# Editing a nanobody against ribosome hibernation promoting factor

A glutamate juts from a helix of ribosome hibernation promoting factor, from Pseudomonadota, offering its carboxylate to the backbone of a nanobody loop. Beside it, a hydrophobic patch stretches toward the target's first strand. No affinity has been measured here: structures and binding outcomes alike are predictions.

Target: MNLNLSGHHLEITPAIREHVVSKLGKIERHFDNMIDVNVILSVEKLKQKAEANVHLSGKTIFVESDDTNLYVAIDNLIEKLDRQIIKHKEKQAARRHDESGNPPAVGQE

Starting nanobody: EVQLVESGGGLVQTGDSLRLSCAASGSDGPFFFMAWFRQAPGKQRELVARVGYGGYTNYADFAKVRFTISRDTAKQTVYLQMSSLRPEDTAVYYCAVIDLSRTYWGQGTQVTVSS

Modelled complex:
Amino acid sequence: MNLNLSGHHLEITPAIREHVVSKLGKIERHFDNMIDVNVILSVEKLKQKAEANVHLSGKTIFVESDDTNLYVAIDNLIEKLDRQIIKHKEKQAARRHDESGNPPAVGQE
Amino acid sequence: EVQLVESGGGLVQTGDSLRLSCAASGSDGPFFFMAWFRQAPGKQRELVARVGYGGYTNYADFAKVRFTISRDTAKQTVYLQMSSLRPEDTAVYYCAVIDLSRTYWGQGTQVTVSS
């Protein structure tokens, strides 16, 4: 599993990084089946945007959120992502997926 | 610059226990995942266990019953308690950590289990 945080026209400060790590930690139980997680934070004039592109086995999830406050945009982004992952897992449960663990997260393709 | 130092490996007998430690230094933290991998001669490196920032753990099937991973986030340290060791557990054990940019690897610690 690859996990990446980047900024466009925005410096990723230690405070921003810690906030993202903390919020992702609240949904980390979902990461067993994730291949790639890419989070992009950006600023354009007065608009602050958070985007996530998450690659699961057989599906890609995209979510985004805007706010005048970057931390609010991040919080809303994580909430949307959590809902989308749950929705995906409910569809997979209907197919009776029988998986015992994913390949290692560190060094994963 | 992040550096990982593993300790606690050694030569033990079948049925023994060992506790591995890995301390991260030079860190700007926080690390999202901390993990243990192992590699036996002639085999691919494989995940043993990982633990997330929020404490969620994940284990390989062979480790689920006999091994326990834990972390002390304040000390930037991850542990692996290994019980009921078998000769097939003989490998170099590697510590790994992920911050939202890259994976850092330790040099490894040898665990040898004699029959």

Numbering is sequential along each chain, not by an antibody scheme. The glutamate is target Glu28. Each mutant is compared with the parent, the best design so far, and its edits carry forward only if it becomes the new parent.

## Glycine 29 to isoleucine, phenylalanine 32 to serine

What happens to predicted binding with these edits is that it falls sharply. In CDR1, Gly29 only grazes target Arg17, but Phe32 covers target Leu3, Val21, Leu24, Gly25 and Phe31. No reliable pose emerges. Serine probably leaves that patch bare, though isoleucine could also strain the loop.

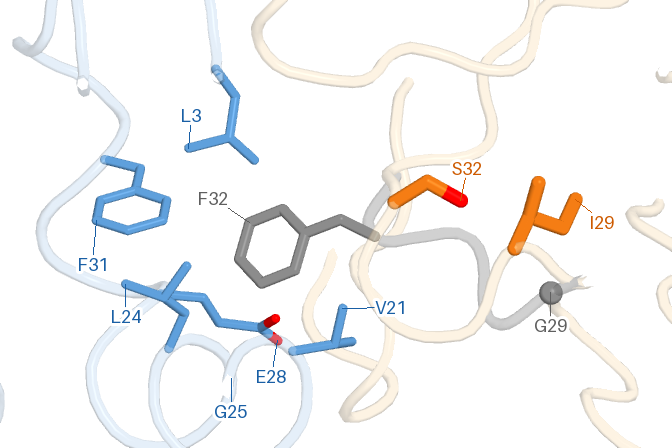
Phenylalanine 32 to serine and glycine 29 to isoleucine, overlaid on the parent's pose near target Leu3, Val21 and Phe31, with old side chains gray, new ones orange and target residues blue. Throughout, dashed lines are the polar contacts of just the one model drawn; the description keeps to bonds found in a majority of the models.

## Arginine 50 to valine

The Val50 mutant is dropped, with far worse predicted binding. Arg50 in CDR2 forms a salt bridge with target Asp32. Valine has neither the charge nor the reach, which may explain why no convincing complex appears.

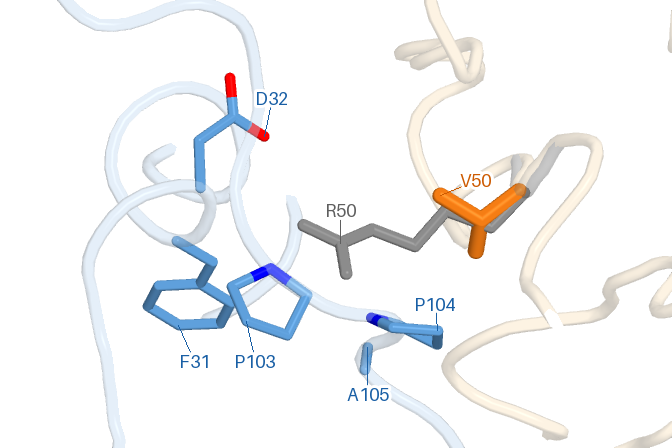
Arginine 50 to valine, overlaid on the parent's pose near target Phe31 and Asp32.

## Glycine 54 to alanine, serine 101 to glutamine

The bottom line on this pair is improved predicted binding, and it becomes the parent. Ala54 in CDR2 keeps glycine's backbone hydrogen bond to target Glu28 and adds packing against that residue and Gly25. In CDR3, Ser101 brushes target Leu3 and Asn4, whereas the longer Gln101 rests on Arg17. Either added contact could account for the gain.

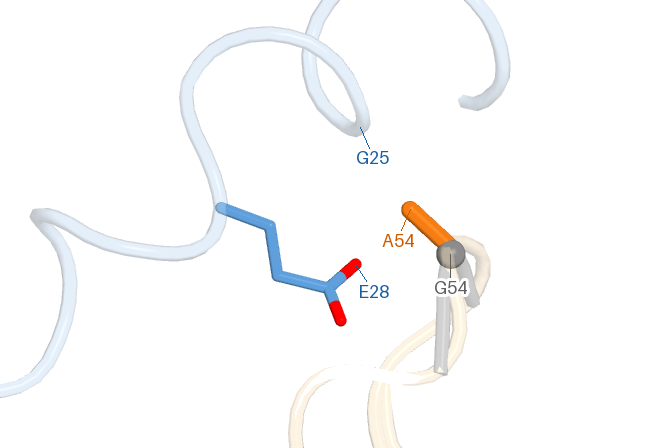
Glycine 54 to alanine beside target Gly25 and Glu28.

## Leucine 100 to histidine

Following this edit, the binder is predicted to bind much more weakly. Leu100 in CDR3 nestles among target Leu3, Leu5, Val20, Val21 and Leu24, and its backbone hydrogen-bonds to that of Leu5. Histidine yields no dependable pose; its flat, polar ring presumably suits this oily pocket poorly.

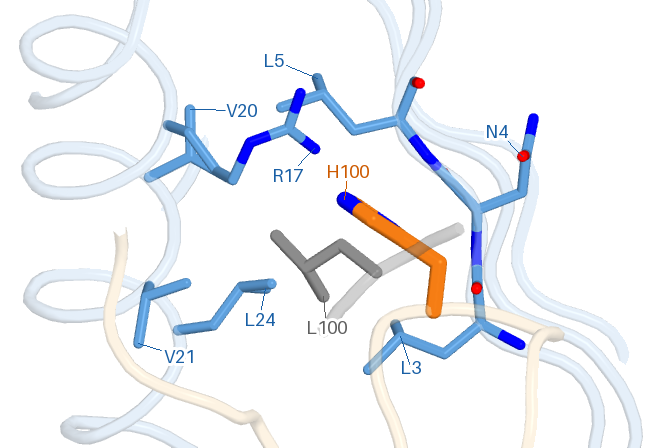
Leucine 100 to histidine, overlaid on the parent's pose among target Leu3, Leu5, Val20 and Leu24.

## Tyrosine 56 to lysine

Lysine here likely makes a tighter binder than the parent, and replaces it. This CDR2 residue keeps its backbone hydrogen bond to target Glu28 and its packing on Glu28 and Arg29. Tyrosine's hydrogen bond to target Asp32 becomes a salt bridge, a plausible source of the gain.

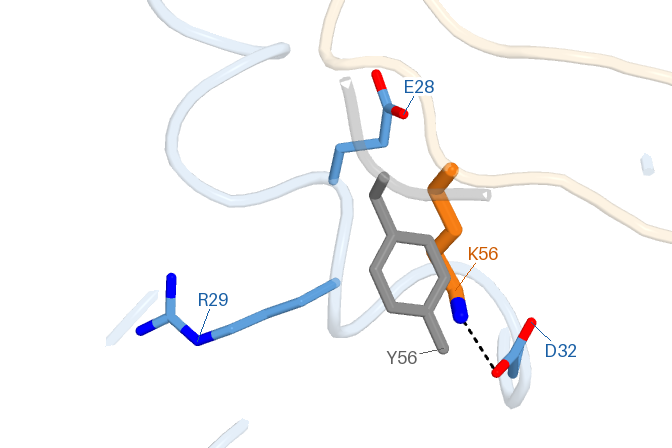
Tyrosine 56 to lysine beside target Glu28, Arg29 and Asp32.

## Phenylalanine 32 to tyrosine, asparagine 58 to lysine, isoleucine 98 to tyrosine

This mutant's computed affinity is higher than the parent's, so all three edits carry forward. Tyr32 retains most of phenylalanine's packing and adds hydrogen bonds to target Glu28 and the Leu24 backbone. In CDR3, Ile98 scarcely meets target Leu3, while Tyr98 packs against it and hydrogen-bonds to its backbone and to Asn4. In CDR2, Lys58 gives up asparagine's hydrogen bond to target Asp32. The tyrosines look helpful, but neither is tested alone.

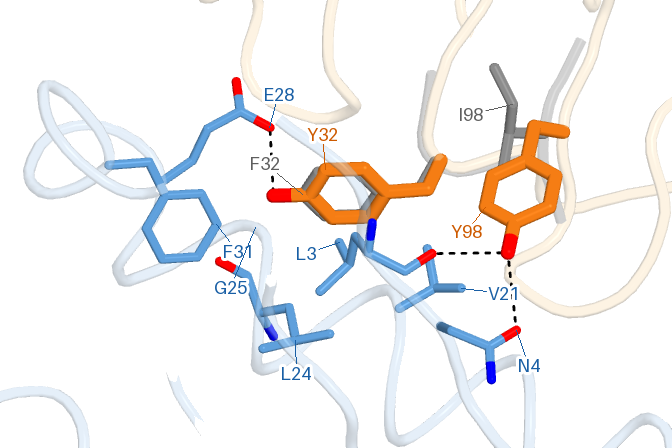
Phenylalanine 32 and isoleucine 98 to tyrosine, near target Leu3, Asn4, Leu24 and Glu28.

## Glycine 55 to valine, lysine 58 to histidine, tyrosine 98 to glutamate

With these edits, predicted binding drops steeply, and no trustworthy pose remains. Valine may distort the CDR2 turn where Gly55 hydrogen-bonds to target Glu28, and glutamate cannot reproduce Tyr98's aromatic packing on target Leu3. Lys58, which only skims target Met1, has less to lose.

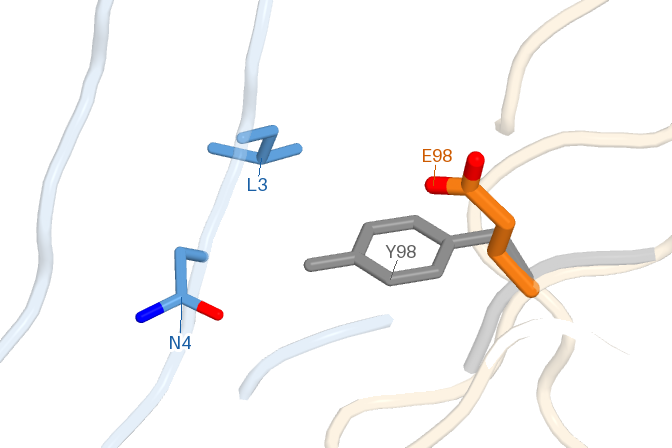
Tyrosine 98 to glutamate, overlaid on the parent's pose near target Leu3 and Asn4.

## Aspartate 28 to serine, alanine 54 to serine, leucine 100 to glycine

This mutant is set aside as a far poorer predicted binder, with no settled pose. Binder Asp28 in CDR1 has no stable contact to lose, while serine adds polarity where Ala54 meets the target helix. Glycine removes Leu100's packing on target Leu3, Leu5 and Val21, making it the leading suspect.

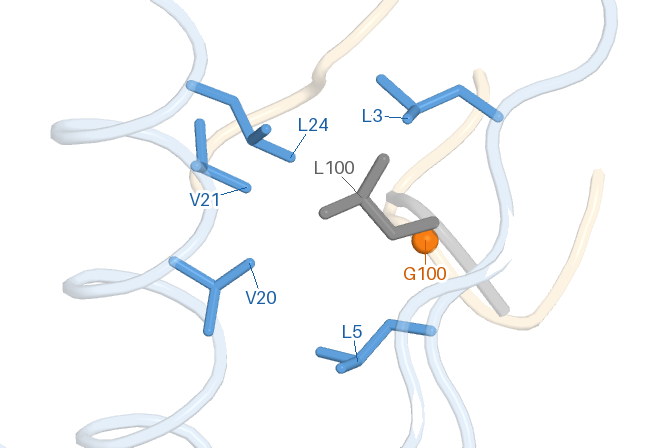
Leucine 100 to glycine, overlaid on the parent's pose near target Leu3, Leu5 and Val21.

## Glycine 52 to alanine, glycine 55 to glutamine, tyrosine 98 to tryptophan

The verdict here is much poorer predicted binding. The nanobody docks differently: Ala52 in CDR2 meets target Glu90, Gln55 lacks glycine's bond to Glu28, and Trp98 leaves Leu3 and Asn4 for His97 and Pro103. The larger side chains may not fit the original site.

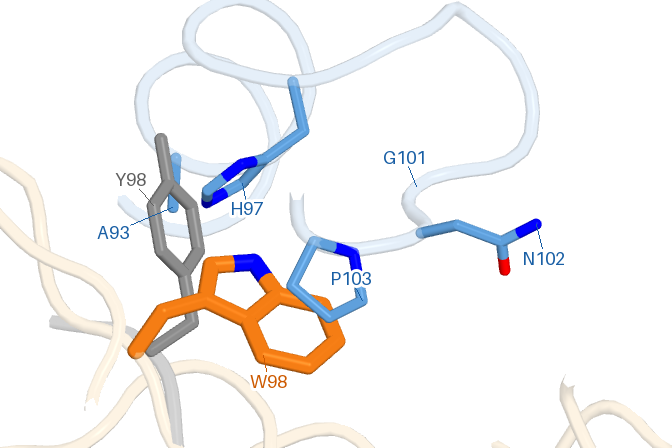
Tyrosine 98 to tryptophan near target His97 and Pro103, with the parent overlaid on the new pose.

## Tyrosine 53 to phenylalanine, alanine 54 to serine, leucine 100 to valine

After these edits, the binder is expected to hold the target far more weakly, and its placement is uncertain. Tyr53 in CDR2 lies on target Val21 and loses only its hydroxyl, while Ser54 adds one beside target Gly25. Valine may be too short for Leu100's pocket, but the three effects cannot be separated.

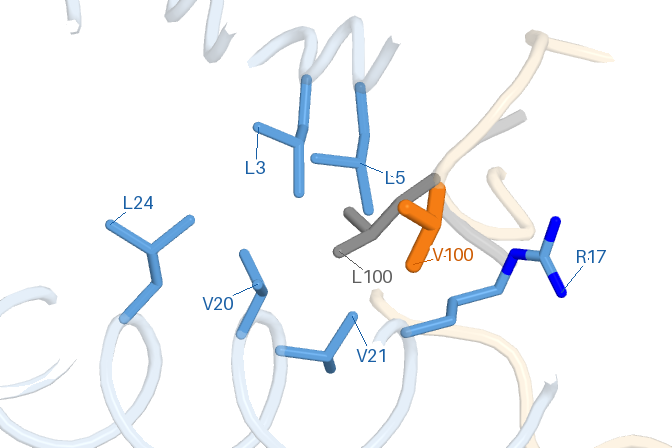
Leucine 100 to valine near target Leu3, Leu5 and Val21.

## Tyrosine 32 to alanine, lysine 56 to arginine, leucine 100 to tyrosine

Together these likely make a much looser binder, with no credible pose. Arginine preserves the charge facing target Asp32. However, alanine strips away Tyr32's ring and hydroxyl, and tyrosine may overfill Leu100's pocket, disturbing the hydrophobic patch from both sides.

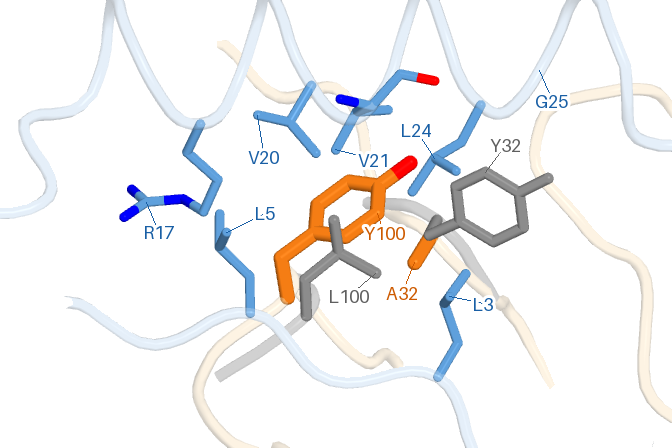
Leucine 100 to tyrosine and tyrosine 32 to alanine, overlaid on the parent's pose near target Leu3, Val21 and Leu24.

## Tyrosine 32 to leucine, leucine 100 to threonine

Computed affinity is far lower than the parent's, and the pose shifts. Leu32 packs on target Leu3, Leu24 and Phe31 but lacks tyrosine's hydrogen bonds. Thr100 keeps the backbone bond to target Leu5 yet packs only on Leu3. Both lose target Val21, suggesting that the smaller side chains underfill the patch.

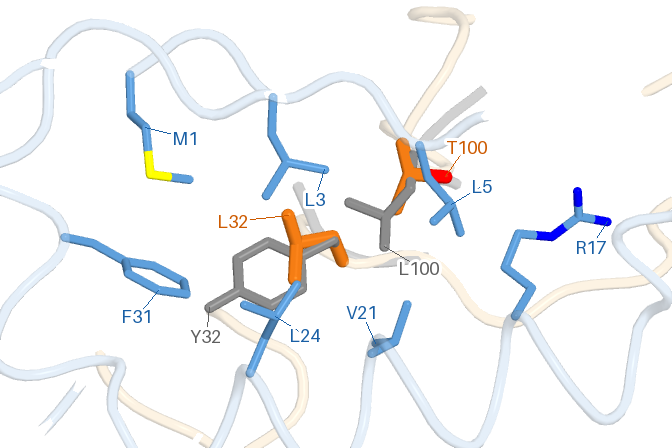
Tyrosine 32 to leucine and leucine 100 to threonine, near target Leu3, Leu5 and Val21.

## Tyrosine 53 to leucine, glycine 55 to tyrosine, lysine 56 to isoleucine

What these edits do to predicted binding is cut it severely, leaving no clear pose. All three positions hydrogen-bond to target Glu28 through their backbone, so changing the turn's shape could undo those bonds together. Isoleucine also forfeits the salt bridge to target Asp32.

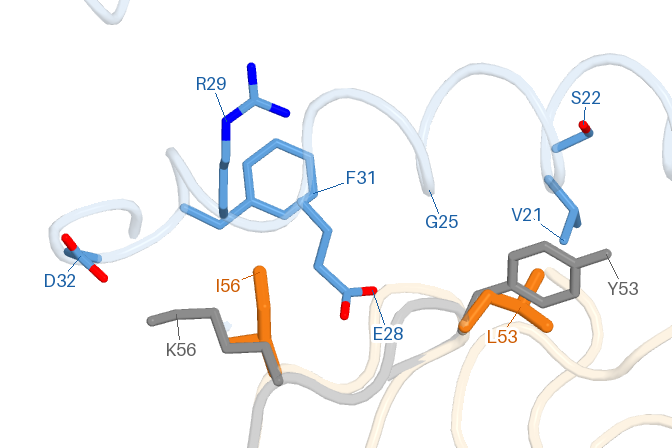
Tyrosine 53 to leucine and lysine 56 to isoleucine, overlaid on the parent's pose near target Val21, Glu28 and Asp32.

## Lysine 56 to tyrosine

The Tyr56 mutant is a keeper, predicted to bind better, and becomes the parent. It loses the salt bridge to target Asp32 but packs on Arg29, which Lys56 no longer does in this background. Binder Tyr32 and Phe33 also gain contact with target Phe31. Because lysine wins the earlier comparison, the preference here seems to depend on the edits made since.

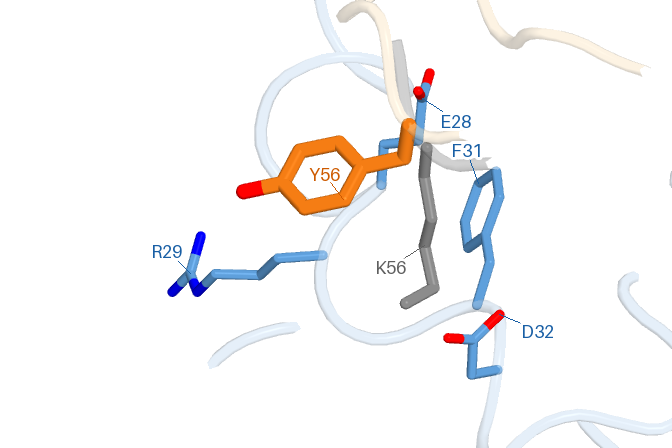
Lysine 56 to tyrosine beside target Glu28, Arg29 and Asp32.

## Phenylalanine 31 to isoleucine, tyrosine 53 to tryptophan

The upshot is far poorer predicted binding, without a reliable pose. Binder Phe31 hardly reaches target Val21, though it may support CDR1. Tyr53 lies against target Val21 and Ser22, where tryptophan could be too bulky.

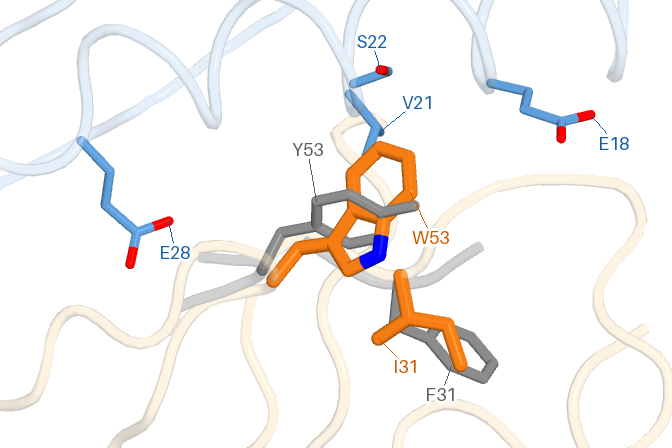
Tyrosine 53 to tryptophan and phenylalanine 31 to isoleucine, overlaid on the parent's pose near target Val21 and Ser22.

## Phenylalanine 33 to tyrosine, alanine 54 to threonine

Following these edits, modelled binding is much weaker and the pose moves. In CDR1, Tyr33 loses phenylalanine's packing on target Met1, Leu3 and Phe31. Thr54 hydrogen-bonds to the target Gly25 backbone but loses Glu28, and binder Tyr32's hydrogen bonds disappear. Either enlarged, more polar side chain might push the binder out of place.

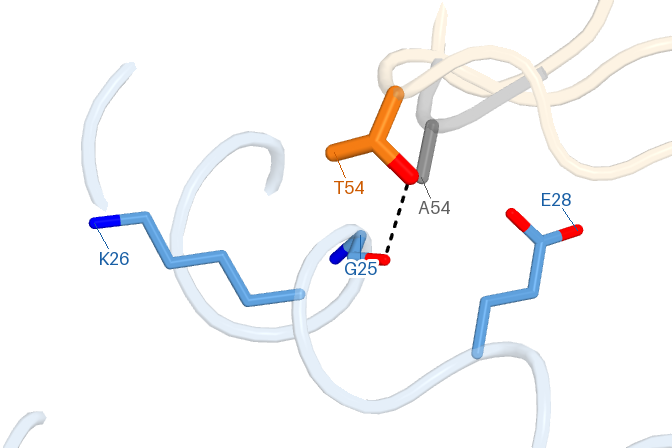
Alanine 54 to threonine beside target Gly25, Lys26 and Glu28.

## Phenylalanine 31 to tyrosine, tyrosine 53 to leucine, glutamine 101 to arginine

These edits likely leave the binder far looser, with no well-defined complex. Gln101 packs on target Ile12 and hydrogen-bonds to Arg17, which could repel an arginine. Leu53 also removes the ring lying on target Val21, while binder position 31 has little direct contact to lose.

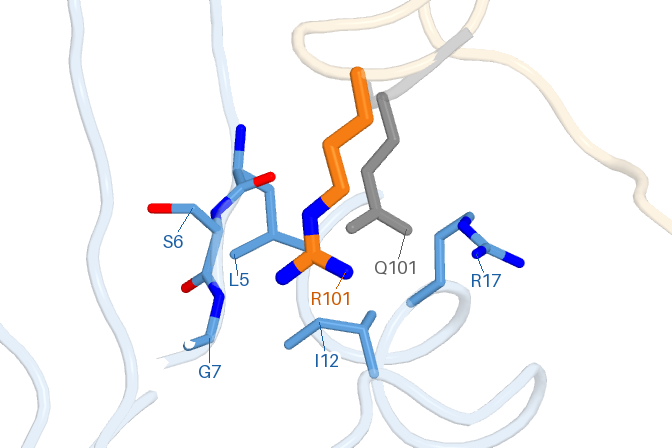
Glutamine 101 to arginine, overlaid on the parent's pose near target Ile12 and Arg17.

## Tyrosine 32 to glutamine, tyrosine 98 to arginine

This mutant's predicted affinity is much lower, and its pose is displaced. Arg98 retains the hydrogen bonds to target Leu3 and Asn4 but packs on Asn2 instead of Leu3. Gln32 leaves the target helix to bond with the backbone of Met1 and Leu3. Polar contacts apparently cannot replace the lost aromatic packing.

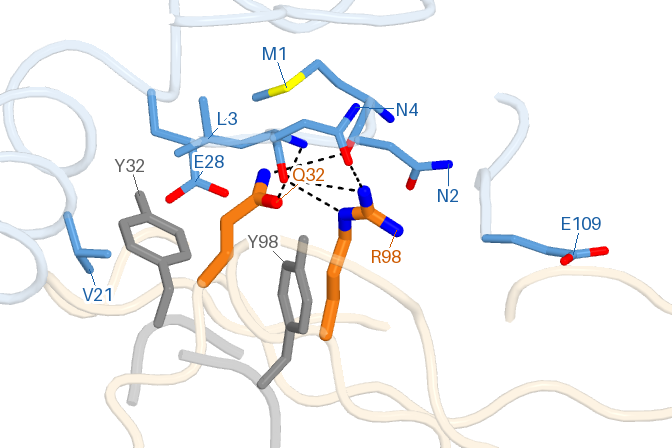
Tyrosine 32 to glutamine and tyrosine 98 to arginine, near target Met1, Asn2, Leu3 and Asn4.

## Tyrosine 56 to glutamine

With glutamine here, predicted binding plunges, and no dependable pose is found. It offers neither tyrosine's broad ring against target Glu28 and Arg29 nor lysine's charge for Asp32, which may be why it fares so differently from both.

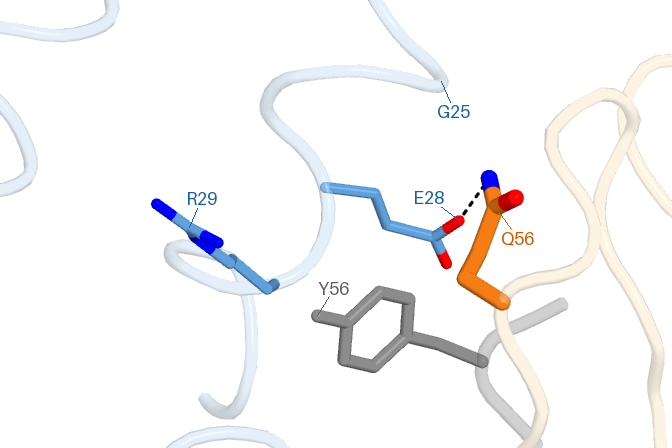
Tyrosine 56 to glutamine, overlaid on the parent's pose near target Glu28 and Arg29.

## The best design

The best design is the parent in which Tyr56 is restored. It differs from the start at Tyr32, Ala54, Lys58, Tyr98 and Gln101, and is predicted to bind far better, with a confidently modelled interface.

Final nanobody: EVQLVESGGGLVQTGDSLRLSCAASGSDGPFYFMAWFRQAPGKQRELVARVGYAGYTKYADFAKVRFTISRDTAKQTVYLQMSSLRPEDTAVYYCAVYDLQRTYWGQGTQVTVSS

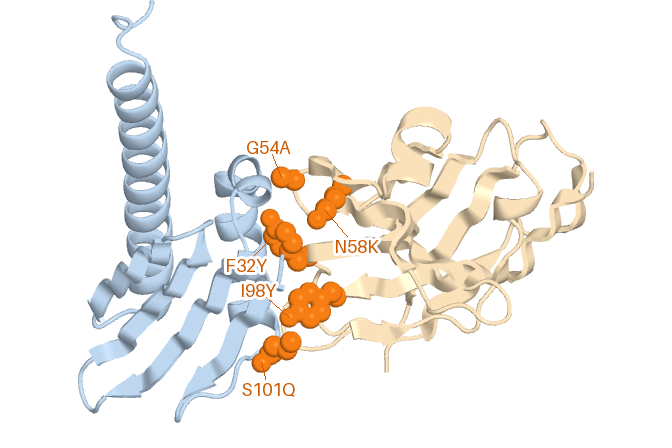
The final complex, with the target pale blue, the binder pale orange and side chains that differ from the start as orange spheres.

## What this target wants

The predictions favor covering the target's hydrophobic patch around Leu3, Leu5, Val21, Leu24 and Phe31 with binder Leu100, Tyr32 and Phe33. Position 100 seems to need leucine's size and nonpolar character, and position 32 an aromatic ring, whose hydroxyl can reach target Glu28. At the edges, the favored design places Tyr98 against target Leu3 and Asn4, and neutral Gln101 beside target Arg17.

They also favor a CDR2 turn that presents its backbone to target Glu28, with tyrosine at 53, a small residue at 54 and glycine at 55. Position 56 takes tyrosine or lysine depending on the background, with tyrosine preferred in the best design. Arg50 is worth keeping, although its starting salt bridge does not persist.

The edits to avoid are histidine at 100, valine at 50 and glutamine at 56, each very costly alone in the predictions. Shrinking positions 32 or 100 and enlarging the turn beyond Ala54 and Gly55 also look unfavorable, though that evidence comes from combined edits.